A protein surface that mixes exposed leucines, small polar side chains and charged residues poses an awkward chemical problem. A binder has to cover the greasy patches while offering new partners to any polar groups it cuts off from water. Here that surface belongs to a DUF5678 domain-containing protein, and the binder is a helical minibinder of 87 residues.

The target sequence: MTKKELYEKNLVLSAEFSRYLLEHPEVAAKLPGSALVVILPEYDEELAAENMKIAHKHREEDQPLLLVRVKRLAPERKSRLIRPKLEIIPA

The starting binder: QLVKILPLFLRQMLSLKSPDDPDEEDNEDFREALVKALKQMKKLQEEYNESEEEKKELKKLIKEIFKKKKGYVSDEDEEIALEILFN

The two are predicted to dock like this:
């Protein structure tokens, strides 16, 4: 996977996660604002593996990880993340 | 709320830049992706009108995030991000 492909695929997922949080403020309220978000698409194992690898390189010493597991994307009228599983890994 | 969501988004996007081997072509590809991502975030911001106090706090947080990523991303990337998000 090229770096350009990595950036472009993650652009879509990051925007959709942001939209999901805007649509679900009760979920957003529970999240640590300093967390490093790591989006893990189950339908794209190569991207998920690369995202986890890069996150480990960037994670700060006391920084929580927020794992966002995504089974699939919905059509574009709202956030396309369907029931993502969120896991907070305390620092 | 944008004061939490935008910093989470930005931290995630900036962490995609490899710290180990930045070259000029990779820097250009990353900037293109960052600009596209920030424009999408700007559209979301427009749906959720911010107060001036929220804008001020967001600018502070964004600058702090870019400061921590100095060496991976440039001052130009920060200037571009602030321009897109607040102008």
């Amino acid at each position: 996977m090229t770096k350009k492909e990595l950036y472009e695929k993650n652009l879509v997922l990051s925007a959709e996660f942001s939209r999901y949080l805007l649509e679900h403020p009760e979920v957003a309220a529970k999240l640590p604002g300093s967390a490093l978000v790591v989006i893990l698409p189950e339908y794209d194992e190569e991207l998920a593996a690369e995202n986890m690898k890069i996150a480990h390189k960037h994670r700060e010493e006391d920084q929580p990880l927020l794992l966002v597991r995504v089974k699939r994307l919905a059509p574009e009228r709202k956030s396309r993340l369907i029931r993502p599983k969120l896991e907070i890994i305390p620092a | 709320q944008l004061v939490k969501i935008l910093p989470l988004f930005l931290r995630q996007m900036l962490s995609l830049k490899s710290p180990d081997d930045p070259d000029e072509e990779d820097n250009e590809d990353f900037r293109e992706a960052l600009v596209k991502a920030l424009k999408q975030m700007k559209k979301l911001q427009e749906e959720y009108n911010e107060s001036e106090e929220e804008k001020k706090e967001l600018k502070k947080l964004i600058k702090e995030i870019f400061k921590k990523k100095k060496g991976y991303v440039s001052d130009e990337d920060e200037e571009i991000a602030l321009e897109i998000l607040f102008n």

Every structure and every effect described here is computed, not measured.

The binder's first helix runs from target L22, past target S14 and V37, toward target H58. Its second helix lies along target Y7 and L11, and the loop between them passes target K57. Mutations are always in the binder, and each trial is compared with the best design so far, the incumbent.

Trial 1 makes Q12M+Y72R, and modeling suggests that the binder loses affinity. In the first helix, methionine reaches target V37 and I39 but gives up the glutamine's hydrogen bond to target S14. Arginine at loop position 72 still rests against target H58, although binder K17 and K69 lose their hydrogen bonds to that histidine. The missing polar contacts may explain the decline, but neither mutation can be singled out.

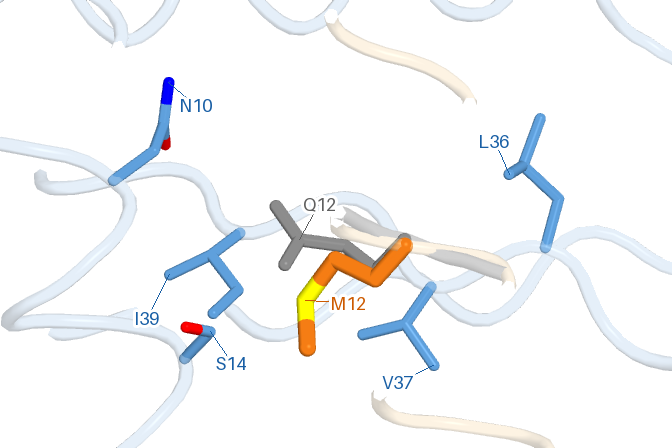
Q12M near target S14, V37 and I39, with the old side chain gray, the new one orange and target residues blue. The close-ups each come from a single predicted structure, whose polar contacts are dashed; the text goes by what most predictions agree on, which may be fewer bonds.

For trial 2, S18D, the prediction is an improvement over the incumbent. The serine, in the loop after the first helix, only grazes target K3 and Y7. Aspartate instead lies against target I54 and K57 and forms a salt bridge with the lysine, a plausible source of the gain. S18D is carried forward.

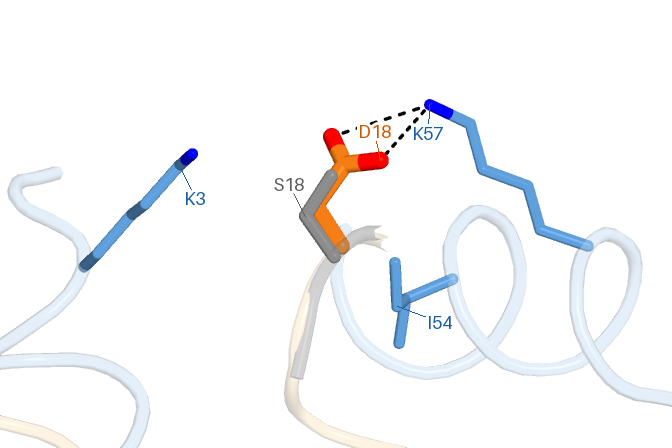
S18D with target K3, I54 and K57.

The binder bearing L16H, in trial 3, is predicted to engage the target less tightly than the incumbent does. Histidine keeps the leucine's contacts with target Y7 and N10 at the end of the first helix, while binder D18 slips off target I54. A flat, polar ring probably suits this spot less well than a branched hydrocarbon.

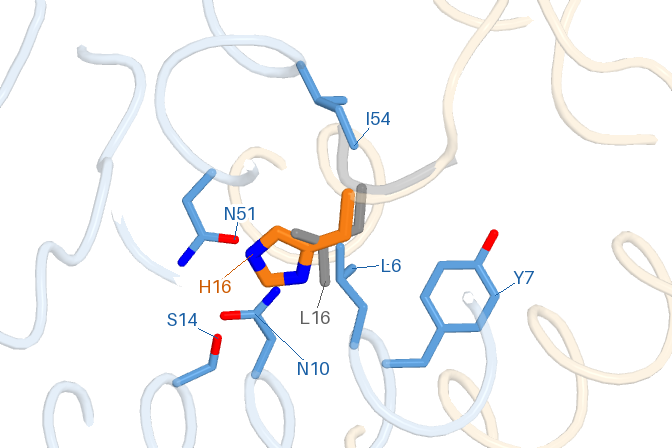
L16H beside target Y7, N10 and I54.

With E32G in trial 4, modeling suggests that the binder retains its affinity. This second-helix glutamate only brushes target K4, and glycine makes no lasting contact, so there seems little to lose. A tie leaves the incumbent in place.

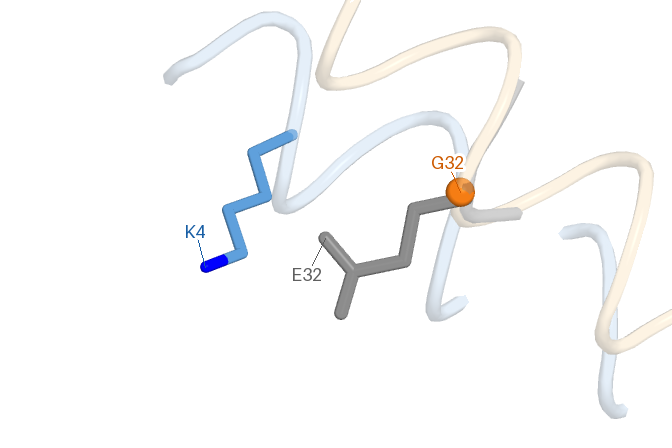
E32G and target K4.

Trial 5, R11S, brings no real departure from the incumbent in predicted affinity. The first-helix arginine hydrogen bonds to the backbone of target G33 and leans on target S34, whereas serine has no steady partner. Those contacts may be worth little because water can satisfy the same groups.

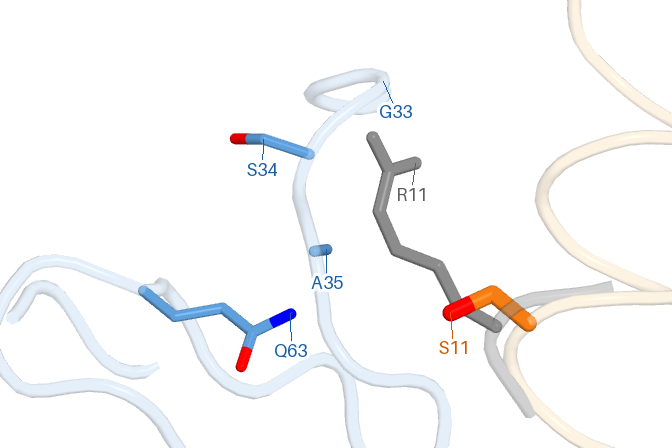
R11S near target G33 and S34.

In trial 6, the Y48I binder is expected to hold the target about as tightly as the incumbent. Both side chains rest on target L22 from a binder loop, suggesting that this hydrophobic contact does not need an aromatic ring.

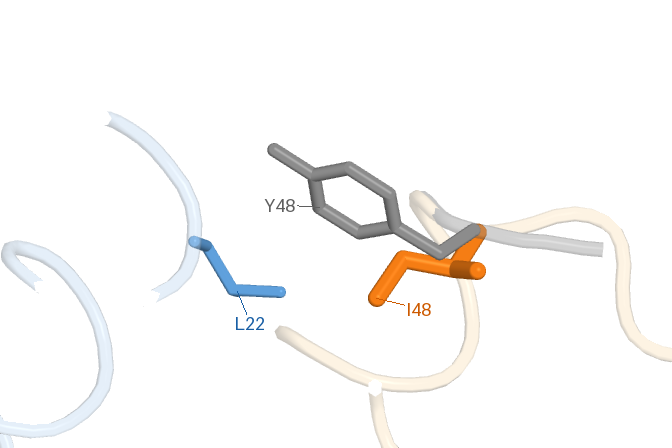
Y48I beside target L22.

Trial 7 combines L16M+D26E, and the modeled affinity falls. Methionine still meets target Y7 and N10, and glutamate in the second helix preserves the hydrogen bond to Y7. Elsewhere, binder D18 leaves target I54 and binder D21 loses a salt bridge to target K3. The longer side chains may displace the loop between them, though their separate effects are unknown.

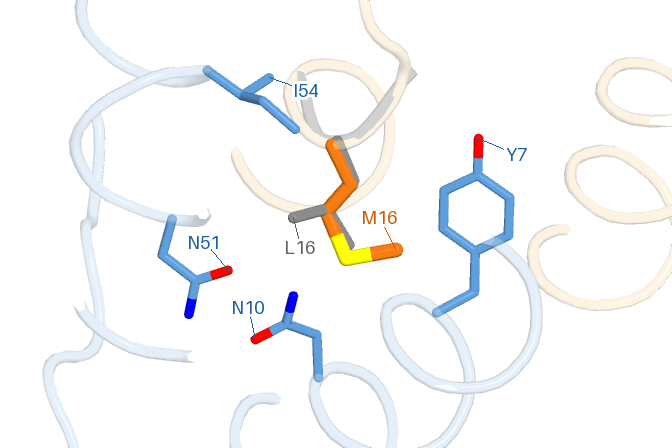
L16M with target Y7, N10 and I54.

The prediction for D18A, in trial 8, is a decline from the incumbent. Alanine gives up both the salt bridge to target K57 and the packing against target I54, and neighboring binder P19 loses contact with target H58. This supports the idea that the aspartate anchors the loop.

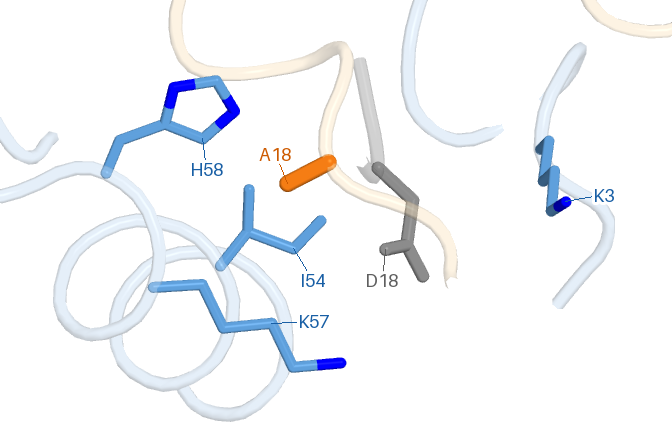
D18A near target I54, K57 and H58.

Carrying L8I+K69Y, the trial 9 binder is predicted to grip less tightly than the incumbent. The first-helix leucine nestles against target G33, A35 and V37, while isoleucine, branched closer to the backbone, touches target L31 instead. In the third helix, tyrosine replaces a hydrogen bond to target H58 with packing. This trial alone cannot say which change is costly.

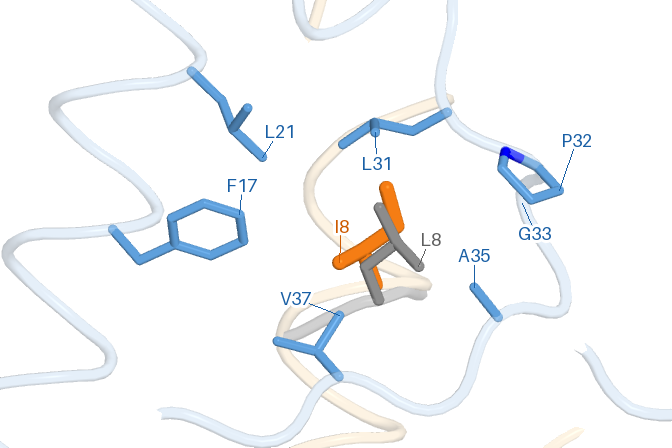
L8I among target L31, G33, A35 and V37.

Upon L16Y in trial 10, modeling suggests a loss of affinity. Tyrosine keeps the contacts with target Y7 and N10 and even adds a hydrogen bond to target S14. However, binder D18 loses packing against target K57, as does binder K36 against target L11. Making room for the larger ring may cost more than the new bond returns.

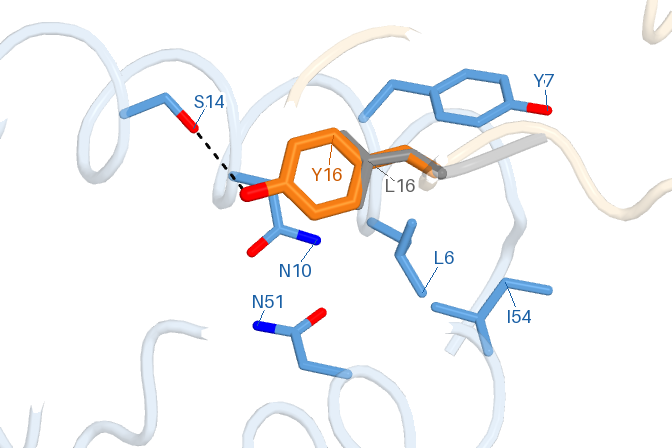
L16Y beside target Y7, N10 and S14.

Trial 11, I5V+Q12H, improves on the incumbent in computed affinity. Valine keeps the first helix's contacts with target S18, L21 and L22. Histidine retains the glutamine's hydrogen bond to target S14 and its contact with V37, and also presses against target N10, S14 and I39. A ring that both bonds and fills space is an appealing explanation, but the credit belongs to the pair. Both mutations join S18D in the new incumbent.

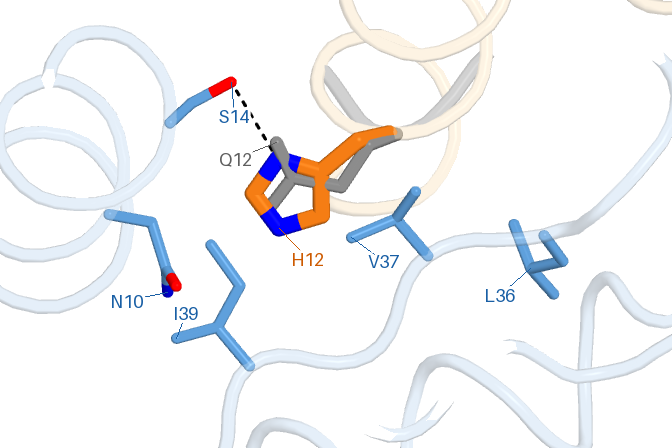
Q12H among target N10, S14, V37 and I39.

With D18S, the trial 12 binder is expected to engage the target less tightly than the incumbent. The restored serine again only skims target K3 and Y7, abandoning I54 and the salt bridge to K57. The aspartate's advantage therefore appears to survive the changes in the first helix.

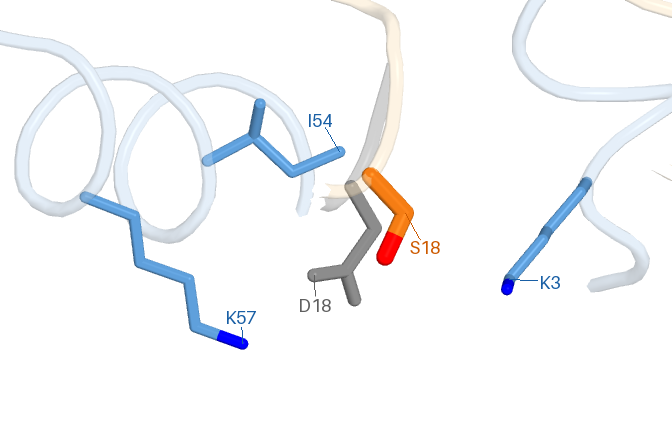
D18S with target K3, I54 and K57.

Trial 13 introduces M13V+Y72N, and the modeled affinity holds roughly steady. The first-helix methionine rests on target L11, while valine only grazes target S14. Asparagine gives up the tyrosine's hydrogen bond and most of its contact with target H58. Neither original side chain looks essential.

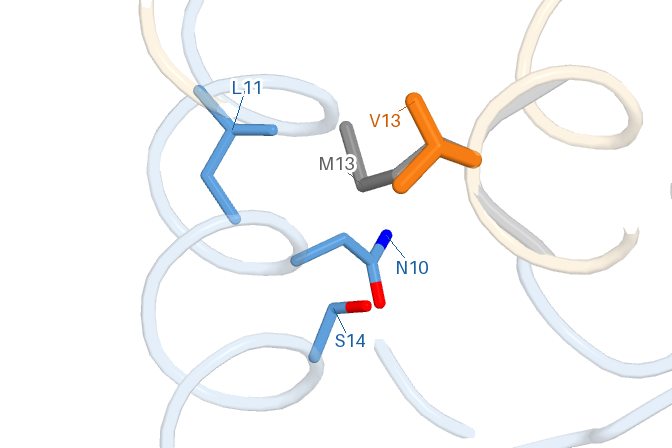
M13V near target N10, L11 and S14.

For Q1N+F9R in trial 14, the prediction is about level with the incumbent. At the binder's tip, asparagine largely withdraws from target L22 and P25. In the first helix, where phenylalanine simply lies on target S14, arginine hydrogen bonds to that serine and to the backbone of target L11. Binder H12 meanwhile loses packing against target S14 and I39, so gains and losses may cancel.

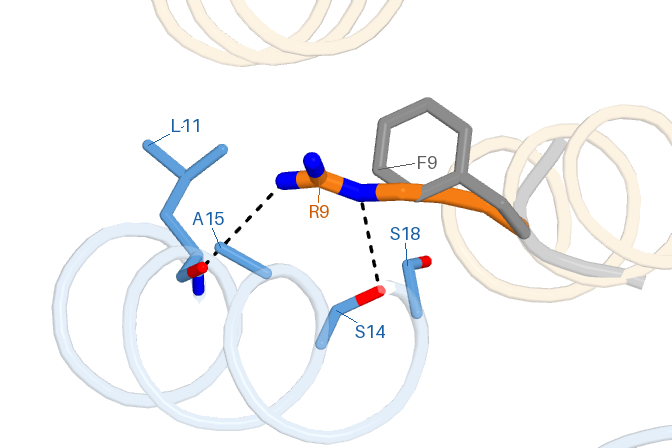
F9R beside target L11, S14 and A15.

The P7K binder of trial 15 is predicted to bind less tightly than the incumbent. Lysine settles against target G33, which the proline scarcely reaches, but binder K4 loses its own contact there and binder H12 leaves target N10. Removing a proline often helps a helix, yet this one may help position the start of the first helix. The contacts give no firm explanation.

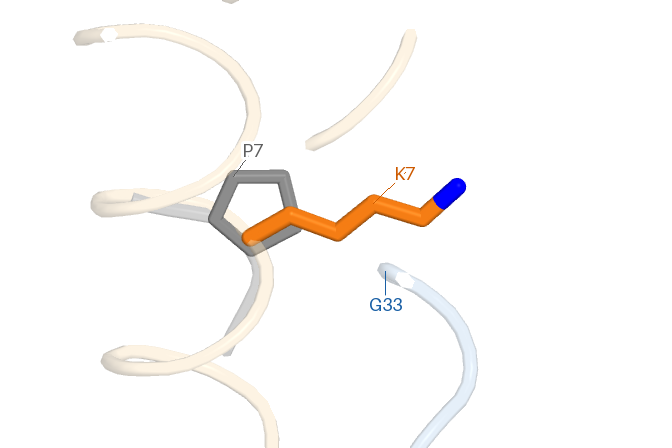
P7K and target G33.

After D26V in trial 16, modeling suggests that affinity drops. The aspartate lies against target Y7 and hydrogen bonds to it. Valine's side chain cannot make that bond and touches target K3 instead, so the second helix probably loses a useful polar attachment.

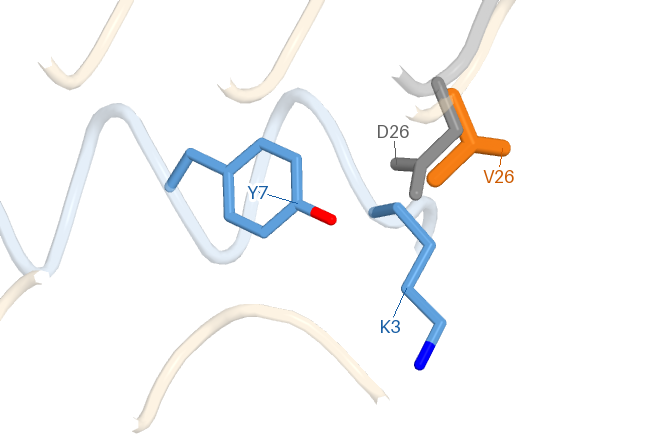
D26V with target K3 and Y7.

Trial 17 tests K69Y alone, and predicted affinity shows no clear departure from the incumbent. Tyrosine again trades the hydrogen bond to target H58 for packing. That tolerance points to L8I as the likelier problem in trial 9, although the incumbent has changed since then.

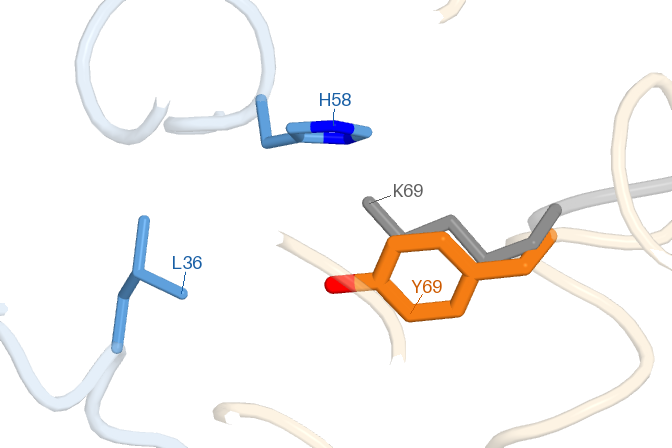
K69Y near target L36 and H58.

Bearing V5P+L16Y, the trial 18 binder is predicted to engage the target far less tightly than the incumbent. Proline keeps target L22 but loses S18 and L21, and binder K4 loses its hydrogen bonds to the backbone of target A28 and L31. Lacking an amide hydrogen, proline may distort this turn of the helix. Tyrosine stays on target Y7 and N10 and adds a hydrogen bond to N10, but it is unfavorable alone in trial 10, so both mutations may contribute.

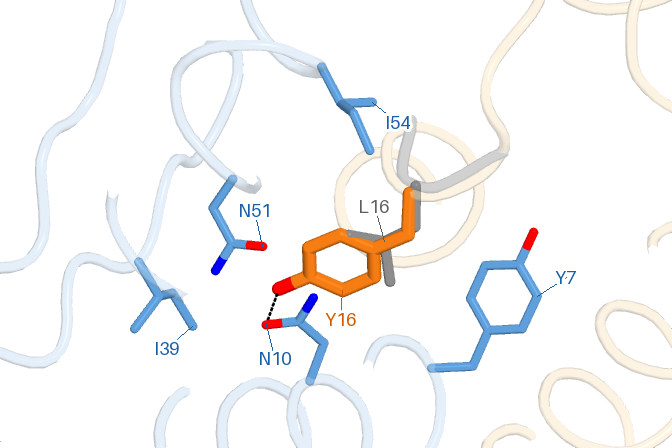
L16Y among target Y7, N10, I39 and I54.

Trial 19 pairs D26V+L44S, and modeling suggests a large loss of affinity. Valine touches target K3 and Y7 but again lacks the hydrogen bond. Further along the second helix, leucine covers target S18, R19 and L22, whereas serine hardly reaches L22. Because D26V alone costs less on the same incumbent, removing this hydrophobic cover probably adds to the damage.

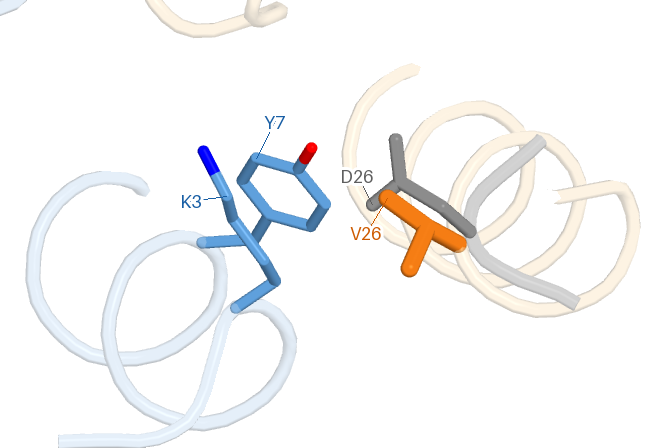
D26V beside target K3 and Y7.

The best design overall is the incumbent from trial 11, carrying I5V+Q12H+S18D. It is predicted to bind far better than the starting design, and its interface is modeled with confidence.

Its sequence: QLVKVLPLFLRHMLSLKDPDDPDEEDNEDFREALVKALKQMKKLQEEYNESEEEKKELKKLIKEIFKKKKGYVSDEDEEIALEILFN

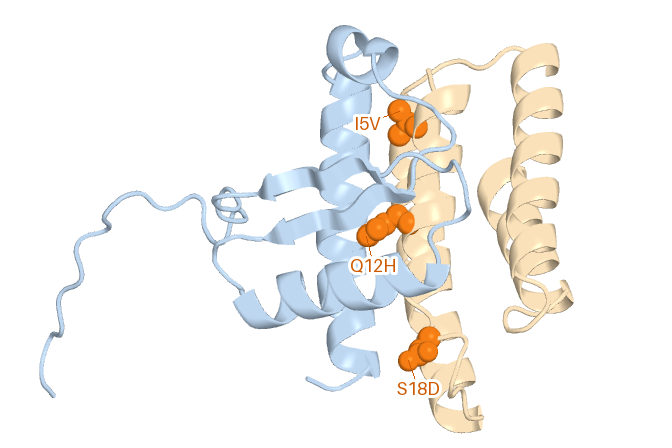
The final complex, with the target pale blue, the binder pale orange and the side chains changed by I5V+Q12H+S18D as orange spheres.

For this target, the predictions favor well-fitted aliphatic side chains supported by a few precise polar contacts. The clearest preferences are aspartate at binder position 18, facing target K57, and leucine at 16, against target Y7 and N10. Aspartate at 26 supplies a hydrogen bond to target Y7. Histidine at 12, bonding to target S14 while reaching V37 and I39, is favored together with valine at 5 on target L21 and L22. Paired mutations also argue, less directly, for leucine at 8 near target V37 and at 44 over target L22.

Binder positions 1, 9, 11, 13, 32, 48, 69 and 72 tolerate the replacements tried, with no predicted gain. The predictions discourage removing the acids at 18 or 26, putting a ring at 16 and replacing the proline at 7 with lysine. On the evidence of pairs, they also disfavor proline at 5 and a small polar side chain at 44.